The target is a bacterial DUF2442 domain-containing protein.

Target sequence: MSSLATNPDERVASVGFTEHDLVVGLMDGRRISVPLEWYPRLAHATPAQLRIWEISAGGYGIHWPELDENLSTEGLLRGAPAPAR

Starting minibinder sequence: MSEELKKALKELKKIFEKYGLTKKEQKRLFNMFLDMVEREPGPVKEIYEKFLPYFYLTIKEILAKR

Structure prediction before any mutation:
Amino acid sequence: MSSLATNPDERVASVGFTEHDLVVGLMDGRRISVPLEWYPRLAHATPAQLRIWEISAGGYGIHWPELDENLSTEGLLRGAPAPAR
Amino acid sequence: MSEELKKALKELKKIFEKYGLTKKEQKRLFNMFLDMVEREPGPVKEIYEKFLPYFYLTIKEILAKR
């Protein structure tokens, strides 16, 4: 019997927020938590604005239309914070 | 602006025009790419090539909503 139940899958399964973090669940079961401060448009948004998001790029992206913010799971895993402004 | 960045932006513009994206749609995708270049390690050409499939997927989704 194979012990491998799933293959890696970086498509977004869930999006959530804590007080300080953006939390993204992936289809393969991994969970990414990144500081909101890394993404100033998210960090400065109201809770209502943060809740208005959509999956994009075939499942690999998250788009916040009101904030004009676009994140990818690749970027969340490998990116660095935006430069200070 | 680096020559690699200029080349990547020119190629993206051709793609956006090919698919008839509005100025607002183009701005969204240009900003998406520029944000990646700002945050991702490595040469601009490699970032462009890595994310190009995601741009095509996003364009398809934009067009489907019309």

All structures and effects on binding described here are computed predictions, and none has been measured in the laboratory.

As far as binding the target goes, R28W is predicted to be detrimental. In the starting design, Arg28 of the binder's second helix lies against target His63 and hydrogen-bonds to His63 and Asn70. With a rigid indole in place of this flexible, charged side chain, the binder can no longer be placed reliably on the target. The starting sequence remains the working design.

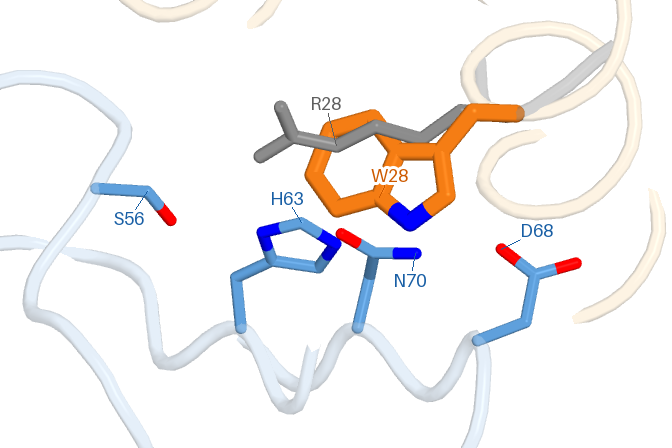
R28W overlaid on the earlier design's pose, with the old side chain in gray, the new one in orange and target Ser56, His63, Asp68 and Asn70 in blue. The close-ups each come from a single predicted structure, whose polar contacts are dashed; a bond that most other predictions lack is treated as absent in the text.

The E40Y mutant brings no appreciable gain or loss in predicted binding. Glu40, in a binder loop, sits near the like charge of target Glu74. Tyrosine removes that repulsion, hydrogen-bonds to Glu74 and rests against both Glu74 and Arg78, but binder Tyr54 loses its contact with target Ala57. These changes may offset one another, and the substitution is not retained.

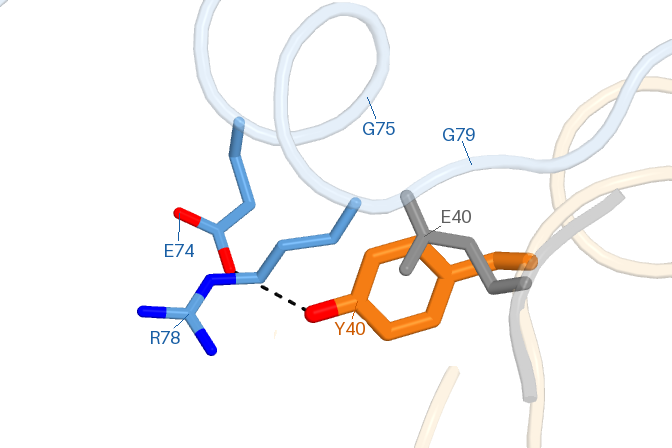
E40Y beside target Glu74, Gly75, Arg78 and Gly79.

With M32W, the modelled association with the target seems to improve. Both methionine and tryptophan at this second-helix position touch target Asn70, although the indole offers a broader surface, which may account for the gain. Elsewhere, binder Glu40 gains a salt bridge to target Arg78, and binder Tyr54 exchanges target Ala57 for Ser72. Binder Glu38 leaves target Pro83, and binder Arg39 loses its backbone hydrogen bond to target Ala80. This mutant becomes the working design.

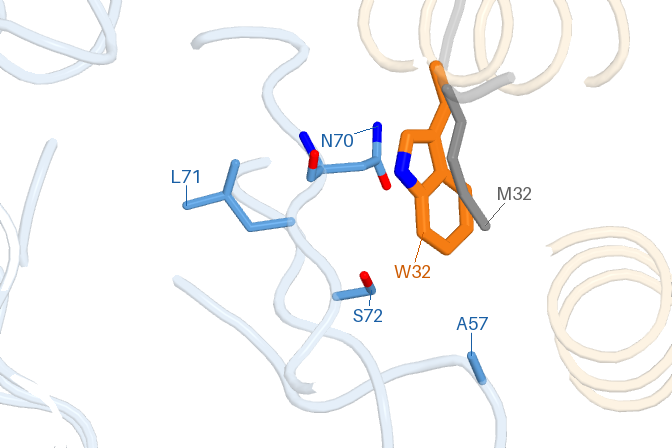
M32W with target Ala57, Asn70, Leu71 and Ser72.

If E61R is tested, it is expected to come out far behind the working design. Glu61, in the binder's third helix, lies against target Ser56 and Ala57 and hydrogen-bonds to the backbone of Ala57 and Gly58. A carboxylate can accept hydrogen bonds from backbone amides, whereas the arginine side chain is a donor. This mismatch probably explains why no dependable binding arrangement emerges, and Glu61 stays.

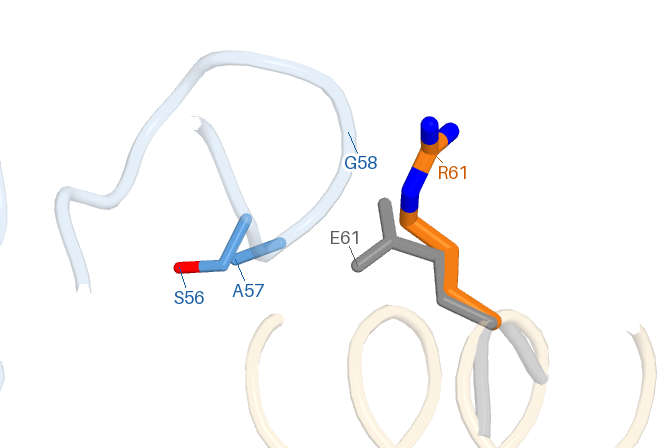
E61R superimposed on the earlier pose, near target Ser56, Ala57 and Gly58.

For target binding, D35P is computed to be harmful. Asp35 of the binder's second helix forms a salt bridge with target Arg41, albeit close to the like charge of Glu69. Proline makes no lasting target contact and, lacking an amide hydrogen, may also distort the helix. New contacts from binder Trp32 to target Leu71 and Ser72 do not appear to compensate, and the mutant is set aside.

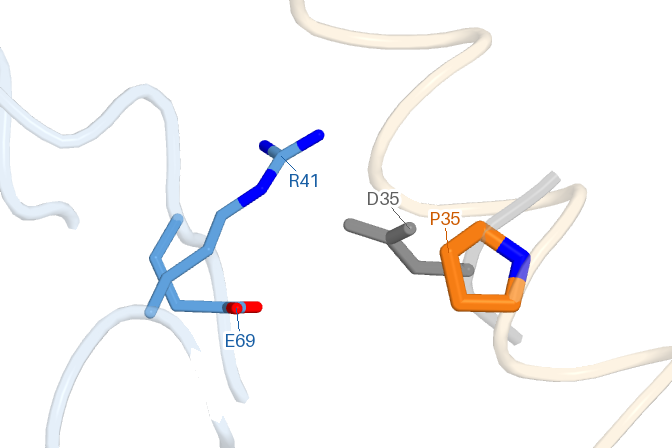
D35P with target Arg41 and Glu69.

The W32L mutant is dropped, as it is predicted to bind far worse. Binder Trp32 rests on target Asn70, whereas with leucine the placement of the whole binder becomes uncertain. Since methionine also supports a defined complex, hydrophobicity alone seems insufficient here, and the shorter, branched leucine may lack the necessary reach.

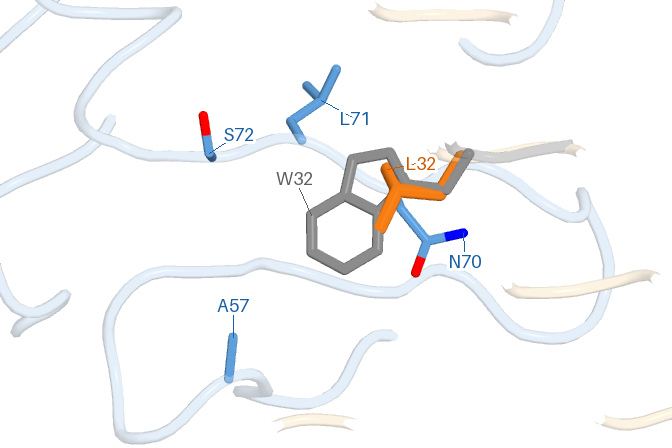
W32L overlaid on the earlier pose, with target Ala57, Asn70, Leu71 and Ser72.

With R28P, the predicted association deteriorates sharply. Proline cannot reproduce the hydrogen bonds from binder Arg28 to target His63 and Asn70, and it is liable to disturb the second helix. No trustworthy model of the complex results, and the working design is unchanged.

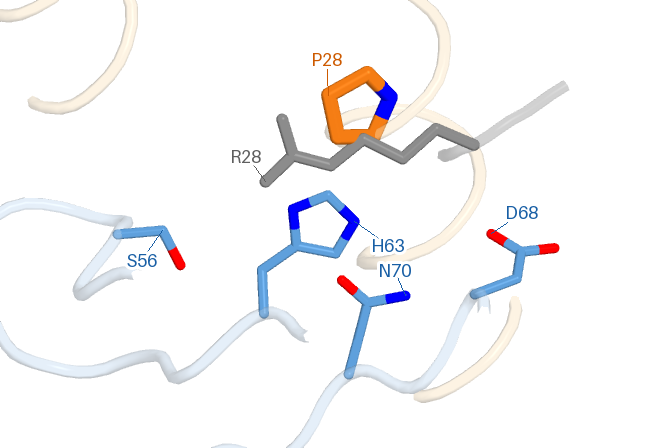
R28P near target Ser56, His63, Asp68 and Asn70.

R28F is expected to fall far behind the working design if tested. Phenylalanine could in principle lie against target His63, as binder Arg28 does, but its ring has no group to hydrogen-bond with His63 or Asn70. The mutant has no well-defined binding mode, which suggests that an aromatic ring alone is insufficient in this background, and it is discarded.

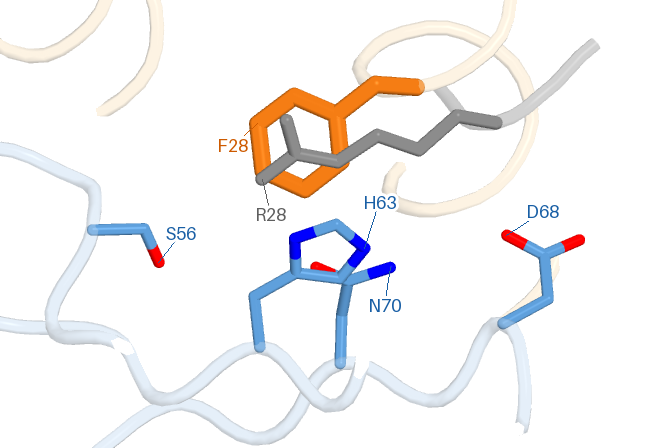
R28F near target Ser56, His63, Asp68 and Asn70.

In terms of predicted binding, the combination of R28W and F55A is strongly beneficial. Binder Trp28 preserves arginine's hydrogen bonding to target His63 and Asn70 and lies against Ser56 as well as His63. Position 55, in the binder's third helix, has no persistent target contact as either phenylalanine or alanine. Binder Trp32 now reaches target Ala57 and binder Glu38 engages target Pro83 and Arg85, while binder Glu61 loses its packing against Ala57 and binder Lys65 its salt bridge to target Glu54.

R28W alone is unfavorable in the starting sequence, so its effect appears to depend on context. A smaller residue at 55 may let the helices accommodate the tryptophans, but Trp32 is also absent from that earlier mutant, and F55A is never examined alone. Neither substitution can take the credit separately, and both enter the working design.

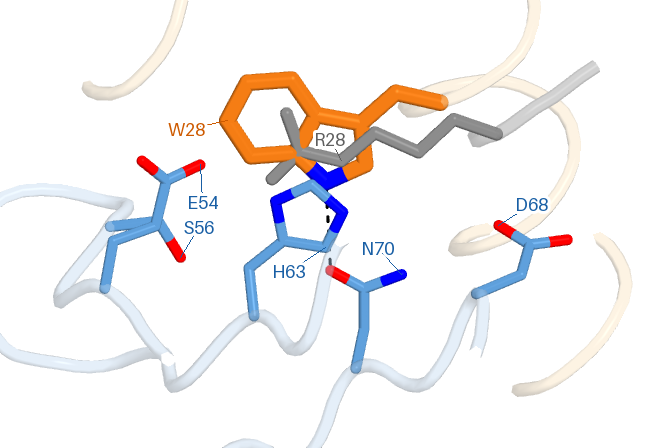
R28W with target Glu54, Ser56, His63, Asp68 and Asn70.

The T58V mutant is rejected, with much weaker predicted binding. Thr58, in the binder's third helix, hydrogen-bonds to the backbone of target Ala57. Valine has almost the same shape but carries a methyl in place of the hydroxyl, and the binder no longer settles convincingly on the target. So small a change points to the hydrogen bond as the important feature.

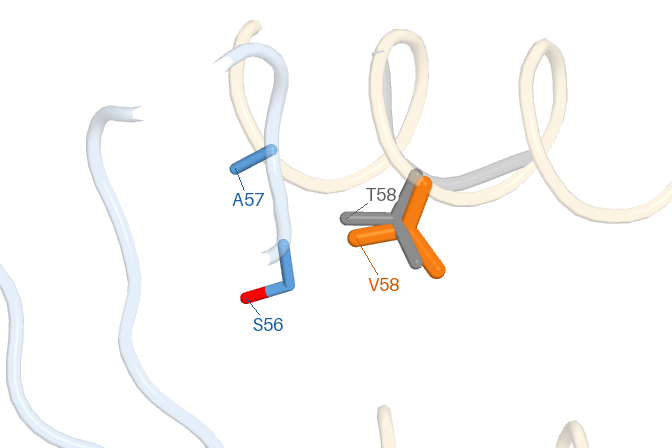
T58V superimposed on the earlier pose, beside target Ser56 and Ala57.

With Y54H, the computed association seems to weaken greatly. Tyr54 of the binder's third helix lies against target Ala57, Tyr60 and Ser72, and the smaller histidine retains only Ala57 and Tyr60. Binder Trp28 also loses its hydrogen bond to target His63, and binder Glu38 parts from target Pro83 and Arg85. The larger ring may help to seat the whole binder, and Tyr54 is kept.

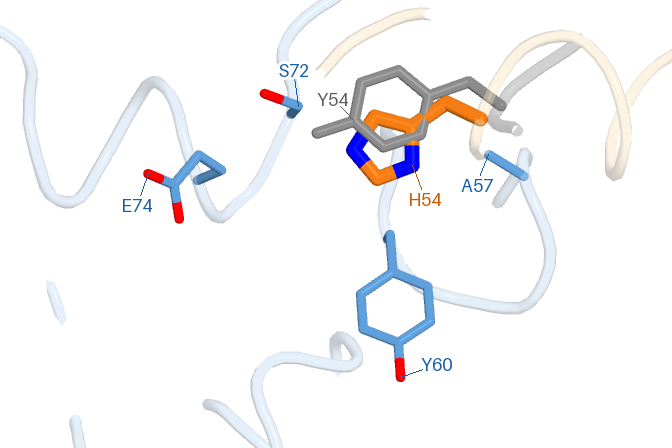
Y54H among target Ala57, Tyr60, Ser72 and Glu74.

In a test, R39H would be expected to trail the working design by a wide margin. Although near the like charge of target Arg41, Arg39 of the binder's second helix forms a salt bridge with target Glu69, hydrogen-bonds to the Asn70 backbone and touches Ala82 and Pro83. Histidine keeps only the Pro83 contact, presumably because it is shorter and largely uncharged. Arg39 is retained.

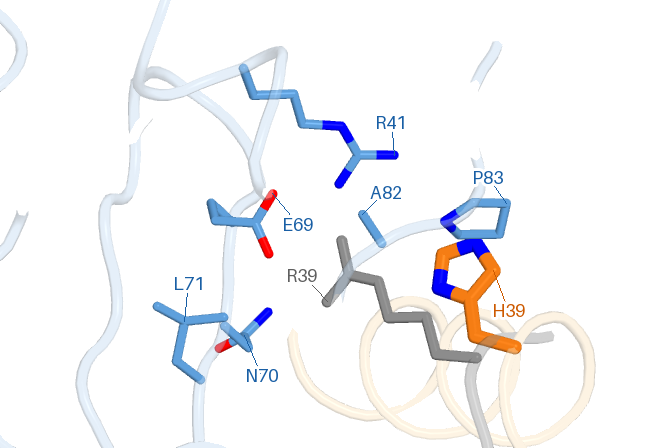
R39H with target Arg41, Glu69, Asn70, Leu71, Ala82 and Pro83.

Where binding is concerned, E11K is predicted to be favorable. Position 11 lies in the binder's first helix, and neither residue makes a sustained contact with the target, so the contacts do not explain the result. The charge reversal might act through longer-range electrostatics or the binder's own fold. Lys11 is carried into the working design.

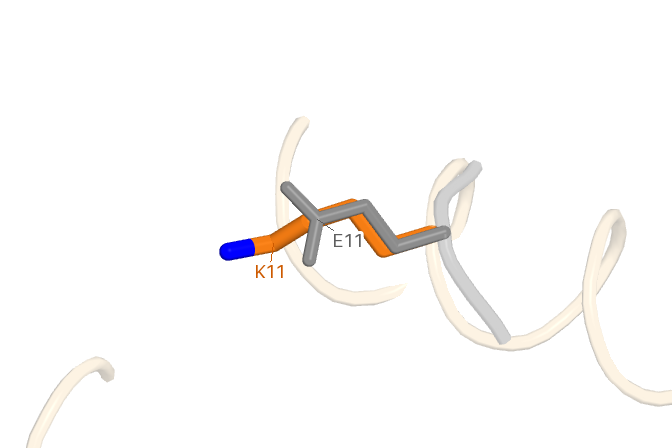
E11K, with no target residue close enough to be drawn.

The K50T mutant is discarded because its modelled binding is far poorer. Lys50, in the binder's third helix, lies along target Glu74 and forms a salt bridge with it, despite the nearby positive charge of target Arg78. Threonine still touches Glu74 but cannot pair with its charge, which suggests that the salt bridge matters more than contact alone.

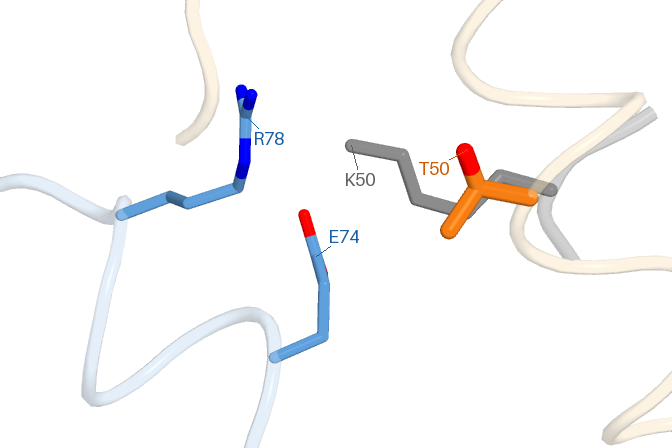
K50T beside target Glu74 and Arg78.

With R39Q and T58M together, the predicted association worsens severely. In the working design, binder Arg39 pairs with target Glu69 and touches Pro81, while binder Thr58 hydrogen-bonds to the backbone of target Ala57. Glutamine removes the charge and methionine the hydroxyl, and the complex cannot be modelled with confidence. Either loss could be responsible, and neither substitution is kept.

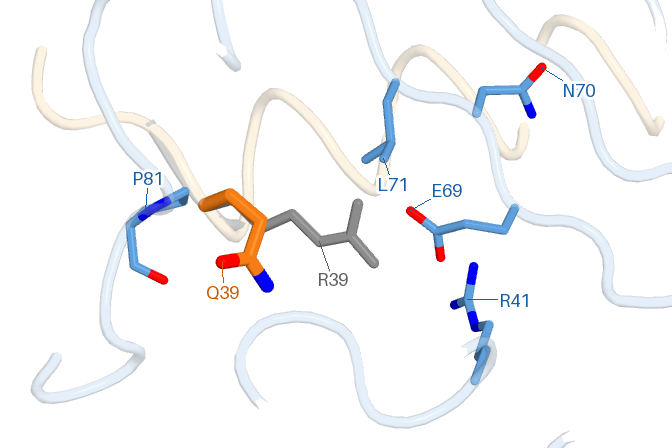
R39Q overlaid on the earlier pose, with target Arg41, Glu69, Asn70, Leu71 and Pro81.

If K50H is tested, it is predicted to finish far behind the working design. Binder Lys50 both touches target Glu74 and pairs with its charge, whereas histidine has no stable contact with the target. As with threonine, the likely cause is the loss of a long, positively charged side chain, and Lys50 stays.

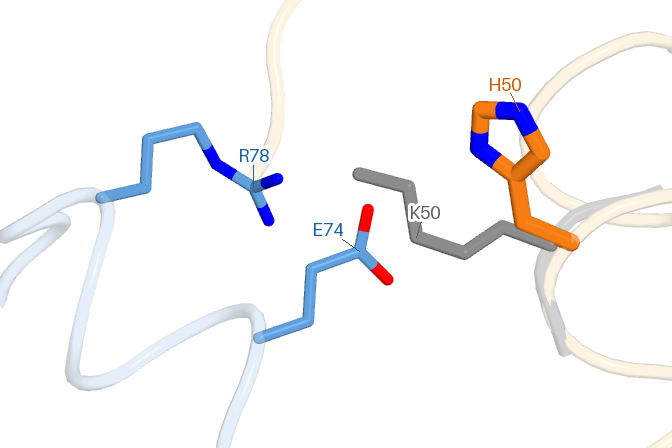
K50H beside target Glu74 and Arg78.

As far as predicted binding goes, K27R is essentially neutral. Lys27 of the binder's second helix forms a salt bridge with target Asp68, while arginine keeps the charge but finds no consistent partner on the target. This particular bridge therefore seems to contribute little, and the substitution is not adopted.

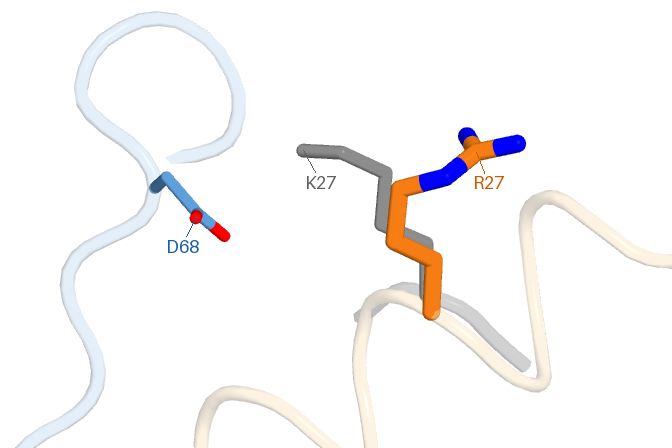
K27R near target Asp68.

The best design overall carries E11K, R28W, M32W and F55A. It is predicted to bind far better than the starting design, and its interface is modelled with confidence.

Final minibinder sequence: MSEELKKALKKLKKIFEKYGLTKKEQKWLFNWFLDMVEREPGPVKEIYEKFLPYAYLTIKEILAKR

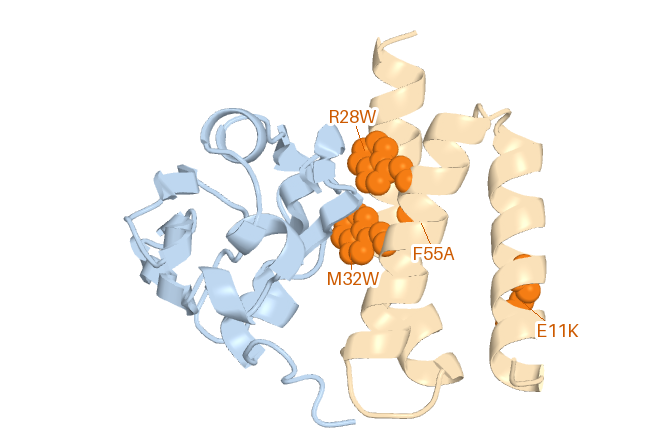
The whole final complex, with the target in pale blue, the binder in pale orange and the side chains that differ from the start as orange spheres.

Against this target, the predictions favor large aromatic side chains supported by specific polar contacts, presented by the binder's second and third helices. Binder Trp32 covers target Ala57, Gly61 and Asn70, and binder Tyr54 spans target Ala57, Tyr60 and Ser72. Position 28 appears to need a side chain that can both lie against target His63 and hydrogen-bond to His63 and Asn70. Arginine meets this requirement, and tryptophan does so in the company of Trp32 and Ala55.

The backbone of the target loop at Ala57 and Gly58 is best matched by a hydroxyl at binder position 58 and a carboxylate at 61. The favored charge pairs join binder Asp35, Arg39 and Lys50 to target Arg41, Glu69 and Glu74, respectively, and each of these binder residues is worth keeping despite a like charge nearby. Away from the interface, lysine is preferred to glutamate at binder position 11, for reasons that remain unclear. In the binder, the predictions argue against proline in the second helix, phenylalanine at 28, leucine at 32 and histidine at 54, and likewise against shorter, uncharged residues at 39 or 50, loss of the hydroxyl at 58 and charge reversal at 61.